Designing a minibinder for phosphoribosylglycinamide formyltransferase 1

The target is bacterial phosphoribosylglycinamide formyltransferase 1.

Target sequence: MSAVTRVGFCVSGNGHLFRAAACQAERLGIKPALVIAEARAASDLDEFCAARRIPFHRLDAGDRSAFDQQVDRLCIEAKLDLLALTFDRILSPELVAHYRGRIINVHVGLLPAFKGMNALEQATNAGVRFAGATIHEVTDDLDGGAVIAQCLIGVRREESPDSLGRRLFGSLRLMFLQVLAWYAAGRVEKDAQGRVWVNGAVYGELPISPAIEDGFPEDCR

Starting binder sequence: MEFLTPKEKARVEALRRAARRAEGQAPPLSPEDRGRIRLGLLYFVEGNPEAAERFLSQFPPGSITLEDVEIVAQTLASRRKYAKQL

Co-folded model of the target and the binder:
Amino acid sequence: MSAVTRVGFCVSGNGHLFRAAACQAERLGIKPALVIAEARAASDLDEFCAARRIPFHRLDAGDRSAFDQQVDRLCIEAKLDLLALTFDRILSPELVAHYRGRIINVHVGLLPAFKGMNALEQATNAGVRFAGATIHEVTDDLDGGAVIAQCLIGVRREESPDSLGRRLFGSLRLMFLQVLAWYAAGRVEKDAQGRVWVNGAVYGELPISPAIEDGFPEDCR
Amino acid sequence: MEFLTPKEKARVEALRRAARRAEGQAPPLSPEDRGRIRLGLLYFVEGNPEAAERFLSQFPPGSITLEDVEIVAQTLASRRKYAKQL
């Protein structure tokens, strides 16, 4: 590959998906070019990023206007190719417009089912046989952007939402890494109806669609 | 409303009151327009009234439903819950 895809990450929690991507960055064809962490995100993210020379900023959402202005400035100045969200804060409309078509979000749920809700609890309470997670584009519609990929897991009888979530994470990790690799390879395309397709990917397989093409080794420390 | 701050809870309650006052006035809107209203409400709950007004001013007064408010509150709570694990 002659060009490296610059990816920004917005993180509100432990940053497990970000860390997995950072550890695999060369393999994925990406450069983690910016990390924005919300104040409550894991305290060791700054050391993780510093060791890897990843630009890192921890921001407090106390003053929402100042918070949005800082996020917008940092993302725009970083000149990103892609912005990946594991973030519980909504991005400003200005930033969404600036990066339209280049923002992805991880949602724990099989969109459009259980949109915007406590999806694992609702899935187990509703008696569904399958649950999952969705990676989708971010637009000016609440959780309404095009689906890029989904992963699926069978729900065990009387399984807690926490147990279900832990089992789901393994597939979610692989899916997230593979989606980043597809973006880096320039394979993510949109059709005339606004649906997203990955050029050359295999559809119709389980448990992840489009199918994983790389096994991705375990995360670094 | 677990995982919401006191300010966010108060904004959700304010939206509930507004939706109840406007009960029965909501025009029929497309699912896309409902999604845009709900995004505006999420901006309001998160403390961005300028962004909220940008989205909500596109719709007649009384367009917000109680269902919209409950979905927004649950969306924010769910994002807060699962973001820790991601």

Every structure here is computed, and every binding outcome is a prediction drawn from those structures, not a measurement.

1. What do E46Q and I71L together do to binding? They leave predicted binding about the same. The binder's Glu46 forms a salt bridge with target Arg64 and a hydrogen bond to the backbone of target Ile90. Glutamine, similar in length but neutral, loses the bridge, keeps the hydrogen bond and adds one to the backbone of target Asp88. The charge may therefore be dispensable while the side chain still reaches this loop. Binder position 71 only grazes the target with either side chain. The starting design remains the current lead.

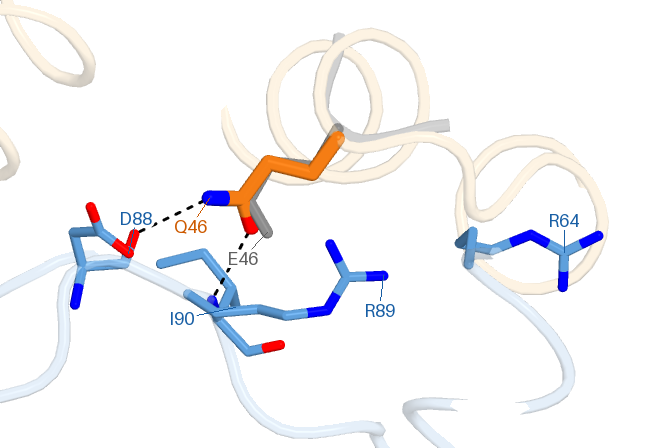
E46Q beside target Arg64, Asp88, Arg89 and Ile90, with the old side chain in gray, the new one in orange and the target's residues in blue. In every panel, a dashed line is a polar contact in that particular model; the text goes by what most predictions agree on, which may be fewer bonds.

2. Would we expect a variant with Y43L and K84R to bind less well than the current lead? Yes, far weaker binding is predicted, and the model cannot place the binder with confidence. In the lead, Tyr43 on the second helix lies against target Ile90 through Pro93 and hydrogen-bonds to the backbone of Leu91. Leucine has neither the broad ring nor the hydroxyl for that job. The binder's Lys84 holds target Asn14 through its backbone, which arginine could also do. The lost tyrosine is thus the likelier cause, though this pair cannot prove it. Both substitutions are dropped.

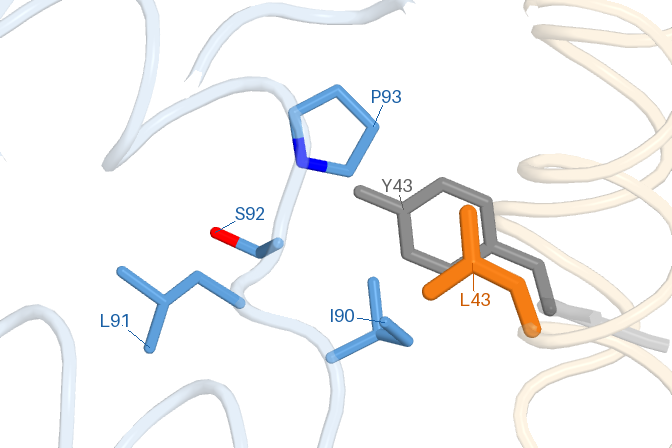
Y43L shown with target Ile90, Leu91, Ser92 and Pro93.

3. Does pairing L42I with K84R help or harm? Neither, really, according to the prediction. Isoleucine at binder position 42 preserves the greasy contact with target Ile90 and also touches Leu142. The new Arg84 keeps a backbone bond to target Asn14 and forms a salt bridge with Asp88, but sits near the positive Arg40, so attraction and repulsion may offset each other. Its tolerance here adds to the suspicion that Y43L caused the previous loss. The lead is unchanged.

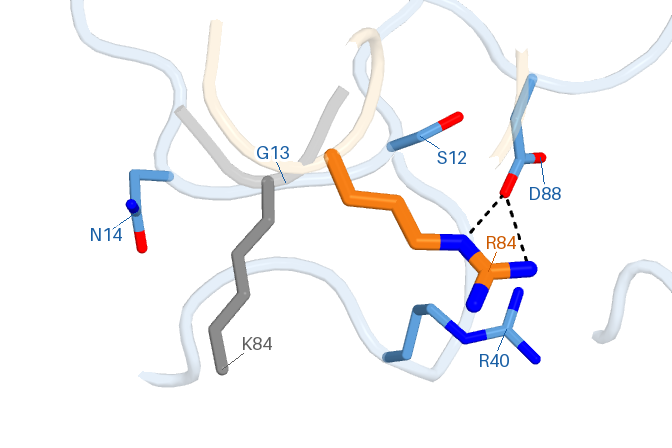
K84R among target Ser12, Gly13, Asn14, Arg40 and Asp88.

4. Is binding impaired by G35A with R54Q? Yes, it is predicted to weaken. Arg54, on the binder's third helix, pairs with target Glu94, whereas glutamine has no charge and simply rests against Pro93. Binder position 35 scarcely touches the target near Asp141, before or after. The missing salt bridge is a plausible explanation, but a cost from the added methyl group at 35 cannot be excluded. Neither substitution is kept.

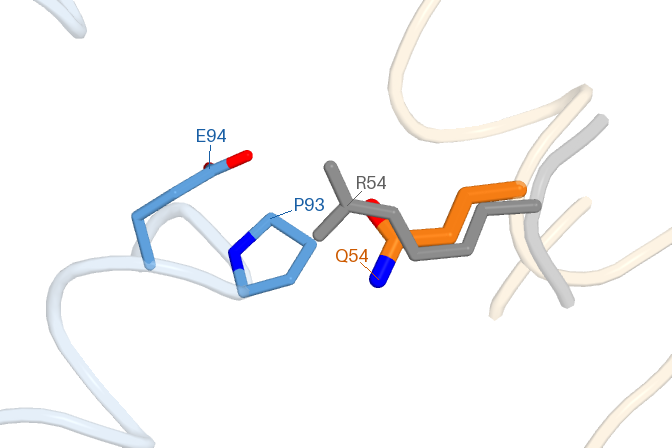
R54Q next to target Pro93 and Glu94.

5. How would you describe the outcome of E32Q with K81E? Predicted binding is impaired. Lys81, on the binder's fourth helix, forms a salt bridge with target Glu121, and reversing its charge puts negative beside negative. The neighbouring Tyr82 also loses its hydrogen bond to the backbone of target Leu120. Binder residue 32 only brushes target Asp141 in either form, so repulsion is the more natural reading, although it is not tested alone. The starting design stays in front.

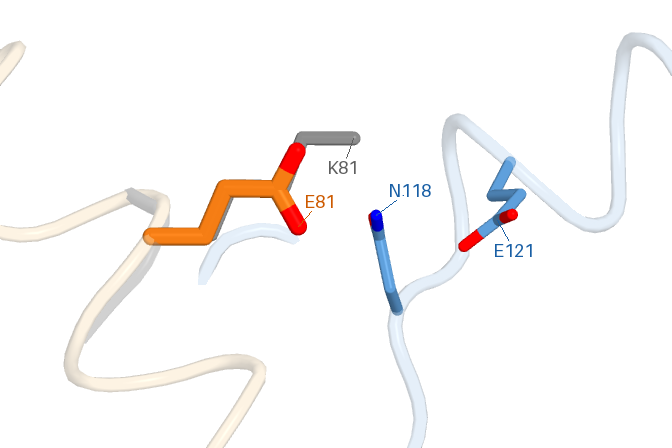
K81E near target Asn118 and Glu121.

6. What follows from combining F55A and L76R? Predicted binding becomes much stronger. The binder's Leu76 hardly reaches target Asp88, but arginine lies against it, forms a salt bridge and hydrogen-bonds to its backbone. A long, positive side chain suits this acidic spot, even with target Arg89 nearby. Alanine at binder position 55 gives up the phenylalanine's contacts with target Pro93 and Asp140. Meanwhile the binder's Gly35 gains a backbone bond with target Leu142, and Thr75 and Ser78 let go of target Gly116 and Met117. The binder seems to settle differently, and the credit cannot be divided between the substitutions. Both enter the new lead.

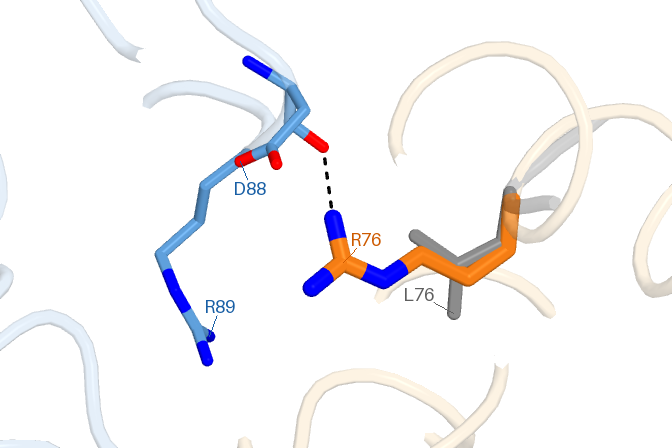
L76R facing target Asp88 and Arg89.

7. Should we anticipate weaker binding from A83S with Q85F? No, comparable binding is anticipated. Serine at binder position 83 keeps the alanine's contact with target Ser12 and adds a hydrogen bond to Arg40. Phenylalanine at 85 lies against target Leu120 and Gly165, where glutamine had only skimmed His16 and Phe169. Extra contacts in a model do not guarantee a gain, and this variant is set aside.

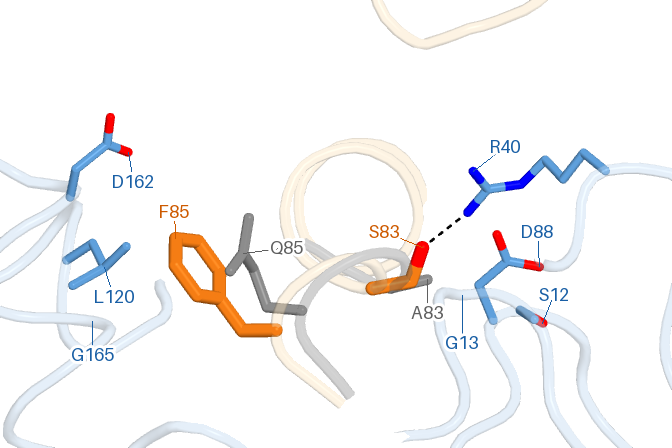
A83S and Q85F with target Ser12, Arg40, Asp88, Leu120 and Gly165.

8. Put plainly, are A51V and Y82H a help or a hindrance? The prediction says neither. Valine at binder position 51 sits on target Pro93 just as alanine does. At 82, tyrosine contacts target Asn118 and Leu120, while histidine contacts Val108 and Leu120. A smaller ring apparently serves well enough on this partly hydrophobic patch. The lead keeps Ala51 and Tyr82.

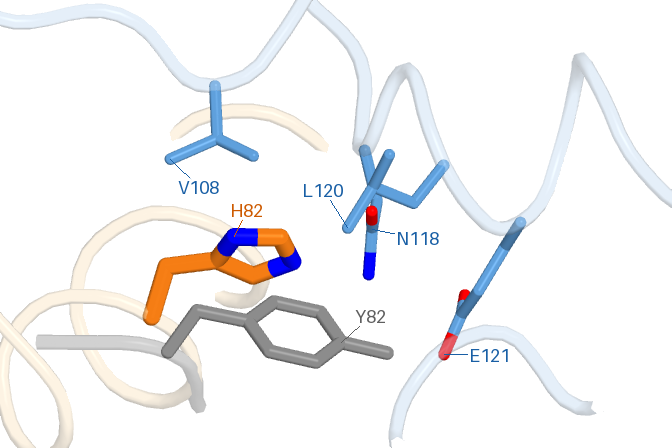
Y82H alongside target Val108, Asn118, Leu120 and Glu121.

9. Does T75L impair binding? Yes, severely, in the prediction. The binder's Thr75 lies at the fringe of target Gly116 and Asp143, and the bulkier leucine presses against Gly116 and Leu142. That looks like better packing, yet the binder's Arg79 loses its salt bridge with target Asp143, while Arg36 and Arg80 stop packing against target Asp140 and Arg40 respectively. The added bulk probably disturbs the fit around it. Threonine stays.

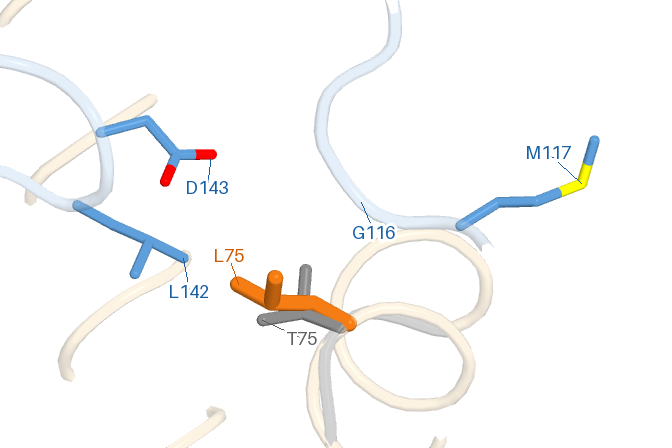
T75L beside target Gly116, Met117, Leu142 and Asp143.

10. What is the verdict on L39N with Q85F? Predicted binding improves. The binder's Leu39 touches target Ile90, Asp140 and Leu142. Asparagine gives up Ile90 but keeps the others, and its polar amide may be more comfortable beside the acidic loop. The binder's Tyr43 also gains packing against target Leu91. Phe85 this time only skims target His16 and Phe169, as glutamine did. Q85F brought no gain alongside A83S, which hints at position 39 without isolating it. Both substitutions join the lead.

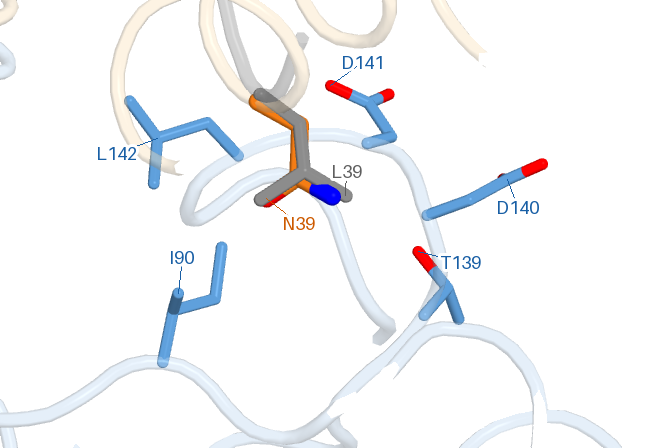
L39N with target Ile90 and the loop from Thr139 to Leu142.

11. What consequence do N48D and L86H have? Binding is predicted to become far weaker, and no reliable bound arrangement emerges. The binder's Asn48 touches target Arg64 and hydrogen-bonds to Asp68, so aspartate would bring a negative charge up to an acid. Leu86, the binder's last residue, nestles against target Thr86, Val106 and Val108 while its backbone bonds to His16 and Leu17. Polar histidine would suit that largely hydrophobic site poorly. Either change could be responsible, and both are discarded.

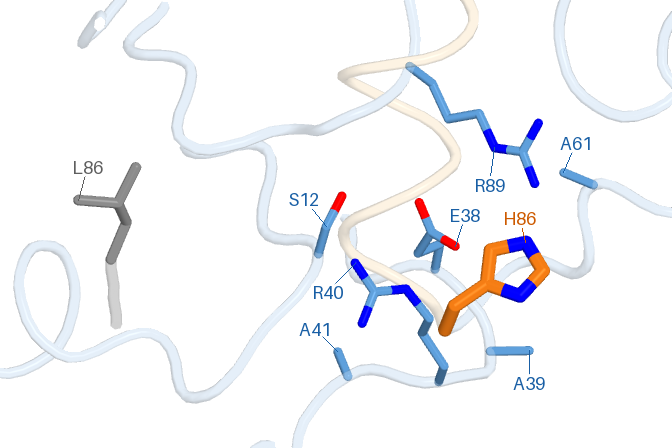
L86H, with the variant laid onto the earlier design's pose, shown with target Ser12, Glu38, Arg40, Ala61 and Arg89.

12. Would you expect the V45I variant to bind less well than the current lead? No, better binding is predicted. Neither valine nor isoleucine at this position on the binder's second helix makes a lasting contact with the target, so the contacts do not explain the gain. The extra carbon might steady the helix that carries Tyr43 and Glu46, but that is conjecture. V45I is carried forward.

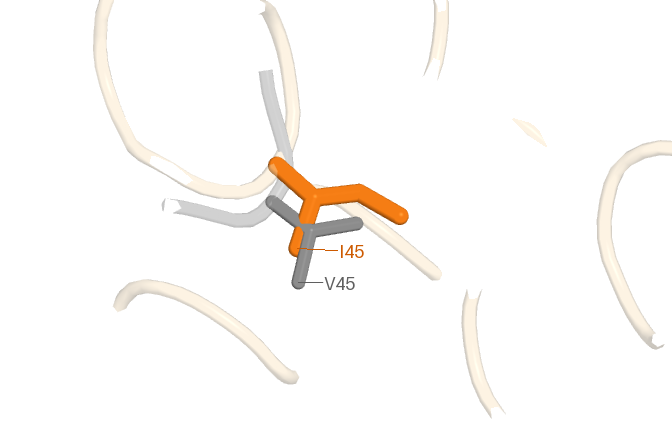
V45I, with no target residue close enough to be drawn.

13. Does E46D help the binder or harm it? It harms predicted binding greatly. The shorter aspartate keeps the salt bridge with target Arg64 and adds one with Arg89, but loses both the packing on Ile90 and the hydrogen bond to its backbone. The binder's Arg76 also ends up near the like-charged target Arg64. Recall that glutamine, in the first variant, lost the charge, kept that hydrogen bond and was tolerated. Together these results suggest that reach matters more here than charge. Glu46 is retained.

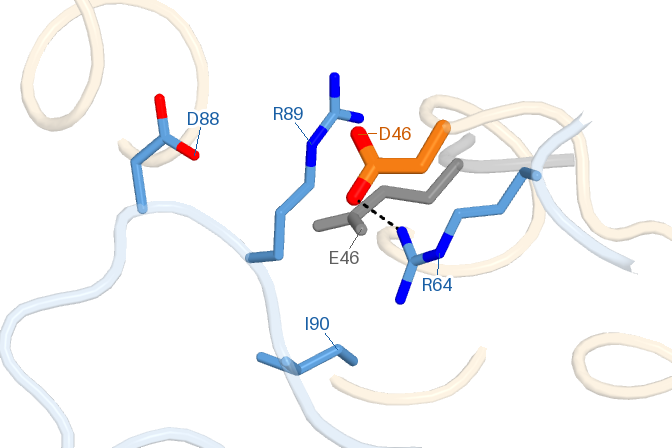
E46D among target Arg64, Asp88, Arg89 and Ile90.

14. Is binding impaired when L42P accompanies K84V? Yes, a large loss is predicted. Valine at binder position 84 still holds target Asn14 through its backbone. Proline at 42 still touches target Ile90 and adds Leu142, but it lacks the backbone hydrogen a helix needs. Just before it, the binder's Gly35 and Arg38 lose their contacts with target Leu142, and Arg36 stops packing on Asp140. A distorted helix would fit this pattern and the earlier tolerance of isoleucine, though valine may contribute. The lead stands.

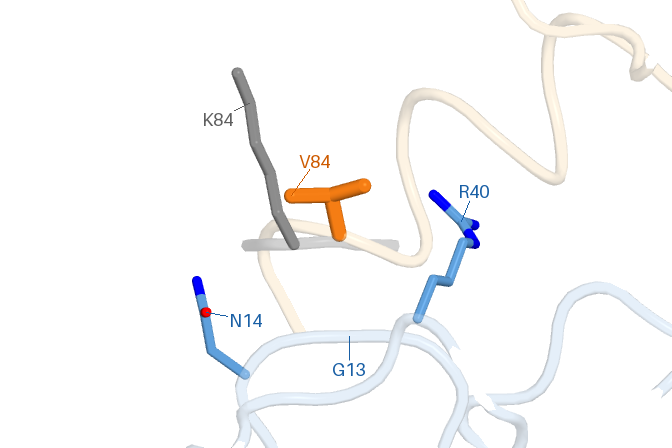
K84V near target Gly13, Asn14 and Arg40.

15. How would you characterise the effect of E32H? Predicted binding is essentially unchanged. The binder's Glu32 only grazes target Asp141, while histidine rests against it and forms a hydrogen bond. Such a bond at the rim of the interface may be worth little, since water competes for both partners. The substitution is not adopted.

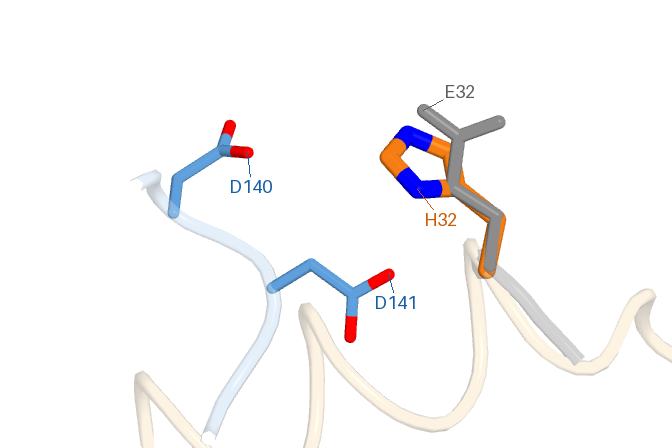
E32H beside target Asp140 and Asp141.

The best design overall is the twelfth variant, carrying L39N, V45I, F55A, L76R and Q85F. Its interface is modelled with confidence, and it is predicted to bind far better than the starting design.

Final binder sequence: MEFLTPKEKARVEALRRAARRAEGQAPPLSPEDRGRIRNGLLYFIEGNPEAAERALSQFPPGSITLEDVEIVAQTRASRRKYAKFL

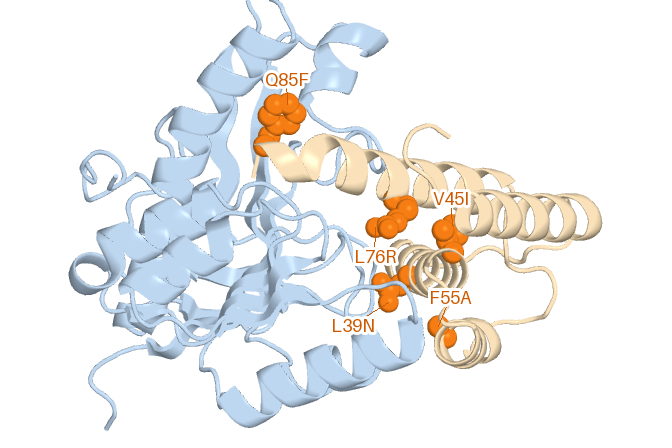
The whole final complex, with the target in pale blue, the binder in pale orange and the side chains that differ from the start as orange spheres.

What, then, does this target want? On the binder's second helix, the predictions favor tyrosine at 43 against target Ile90 through Pro93, leucine or isoleucine at 42, and a side chain at 46 long enough to hydrogen-bond to the Ile90 backbone. They also favor isoleucine at 45, away from the target. Positive binder residues meet the target's acids: Arg36 with Asp140, Arg54 with Glu94, Arg76 with Asp88 and Arg79 with Asp143. At the binder's tail, the backbone of 84 holds target Asn14, and Leu86 fills the site at target Val106 and Val108. Asn39, Ala55, Arg76 and Phe85 are favored only in the pairs in which they arrived.

The predictions argue most directly against bulk at binder position 75 and a shortened side chain at 46. With less certainty, because the changes came in pairs, they disfavor proline at 42, losing the tyrosine at 43 or the charge at 54, acids at 48 or 81, and a polar residue at 86.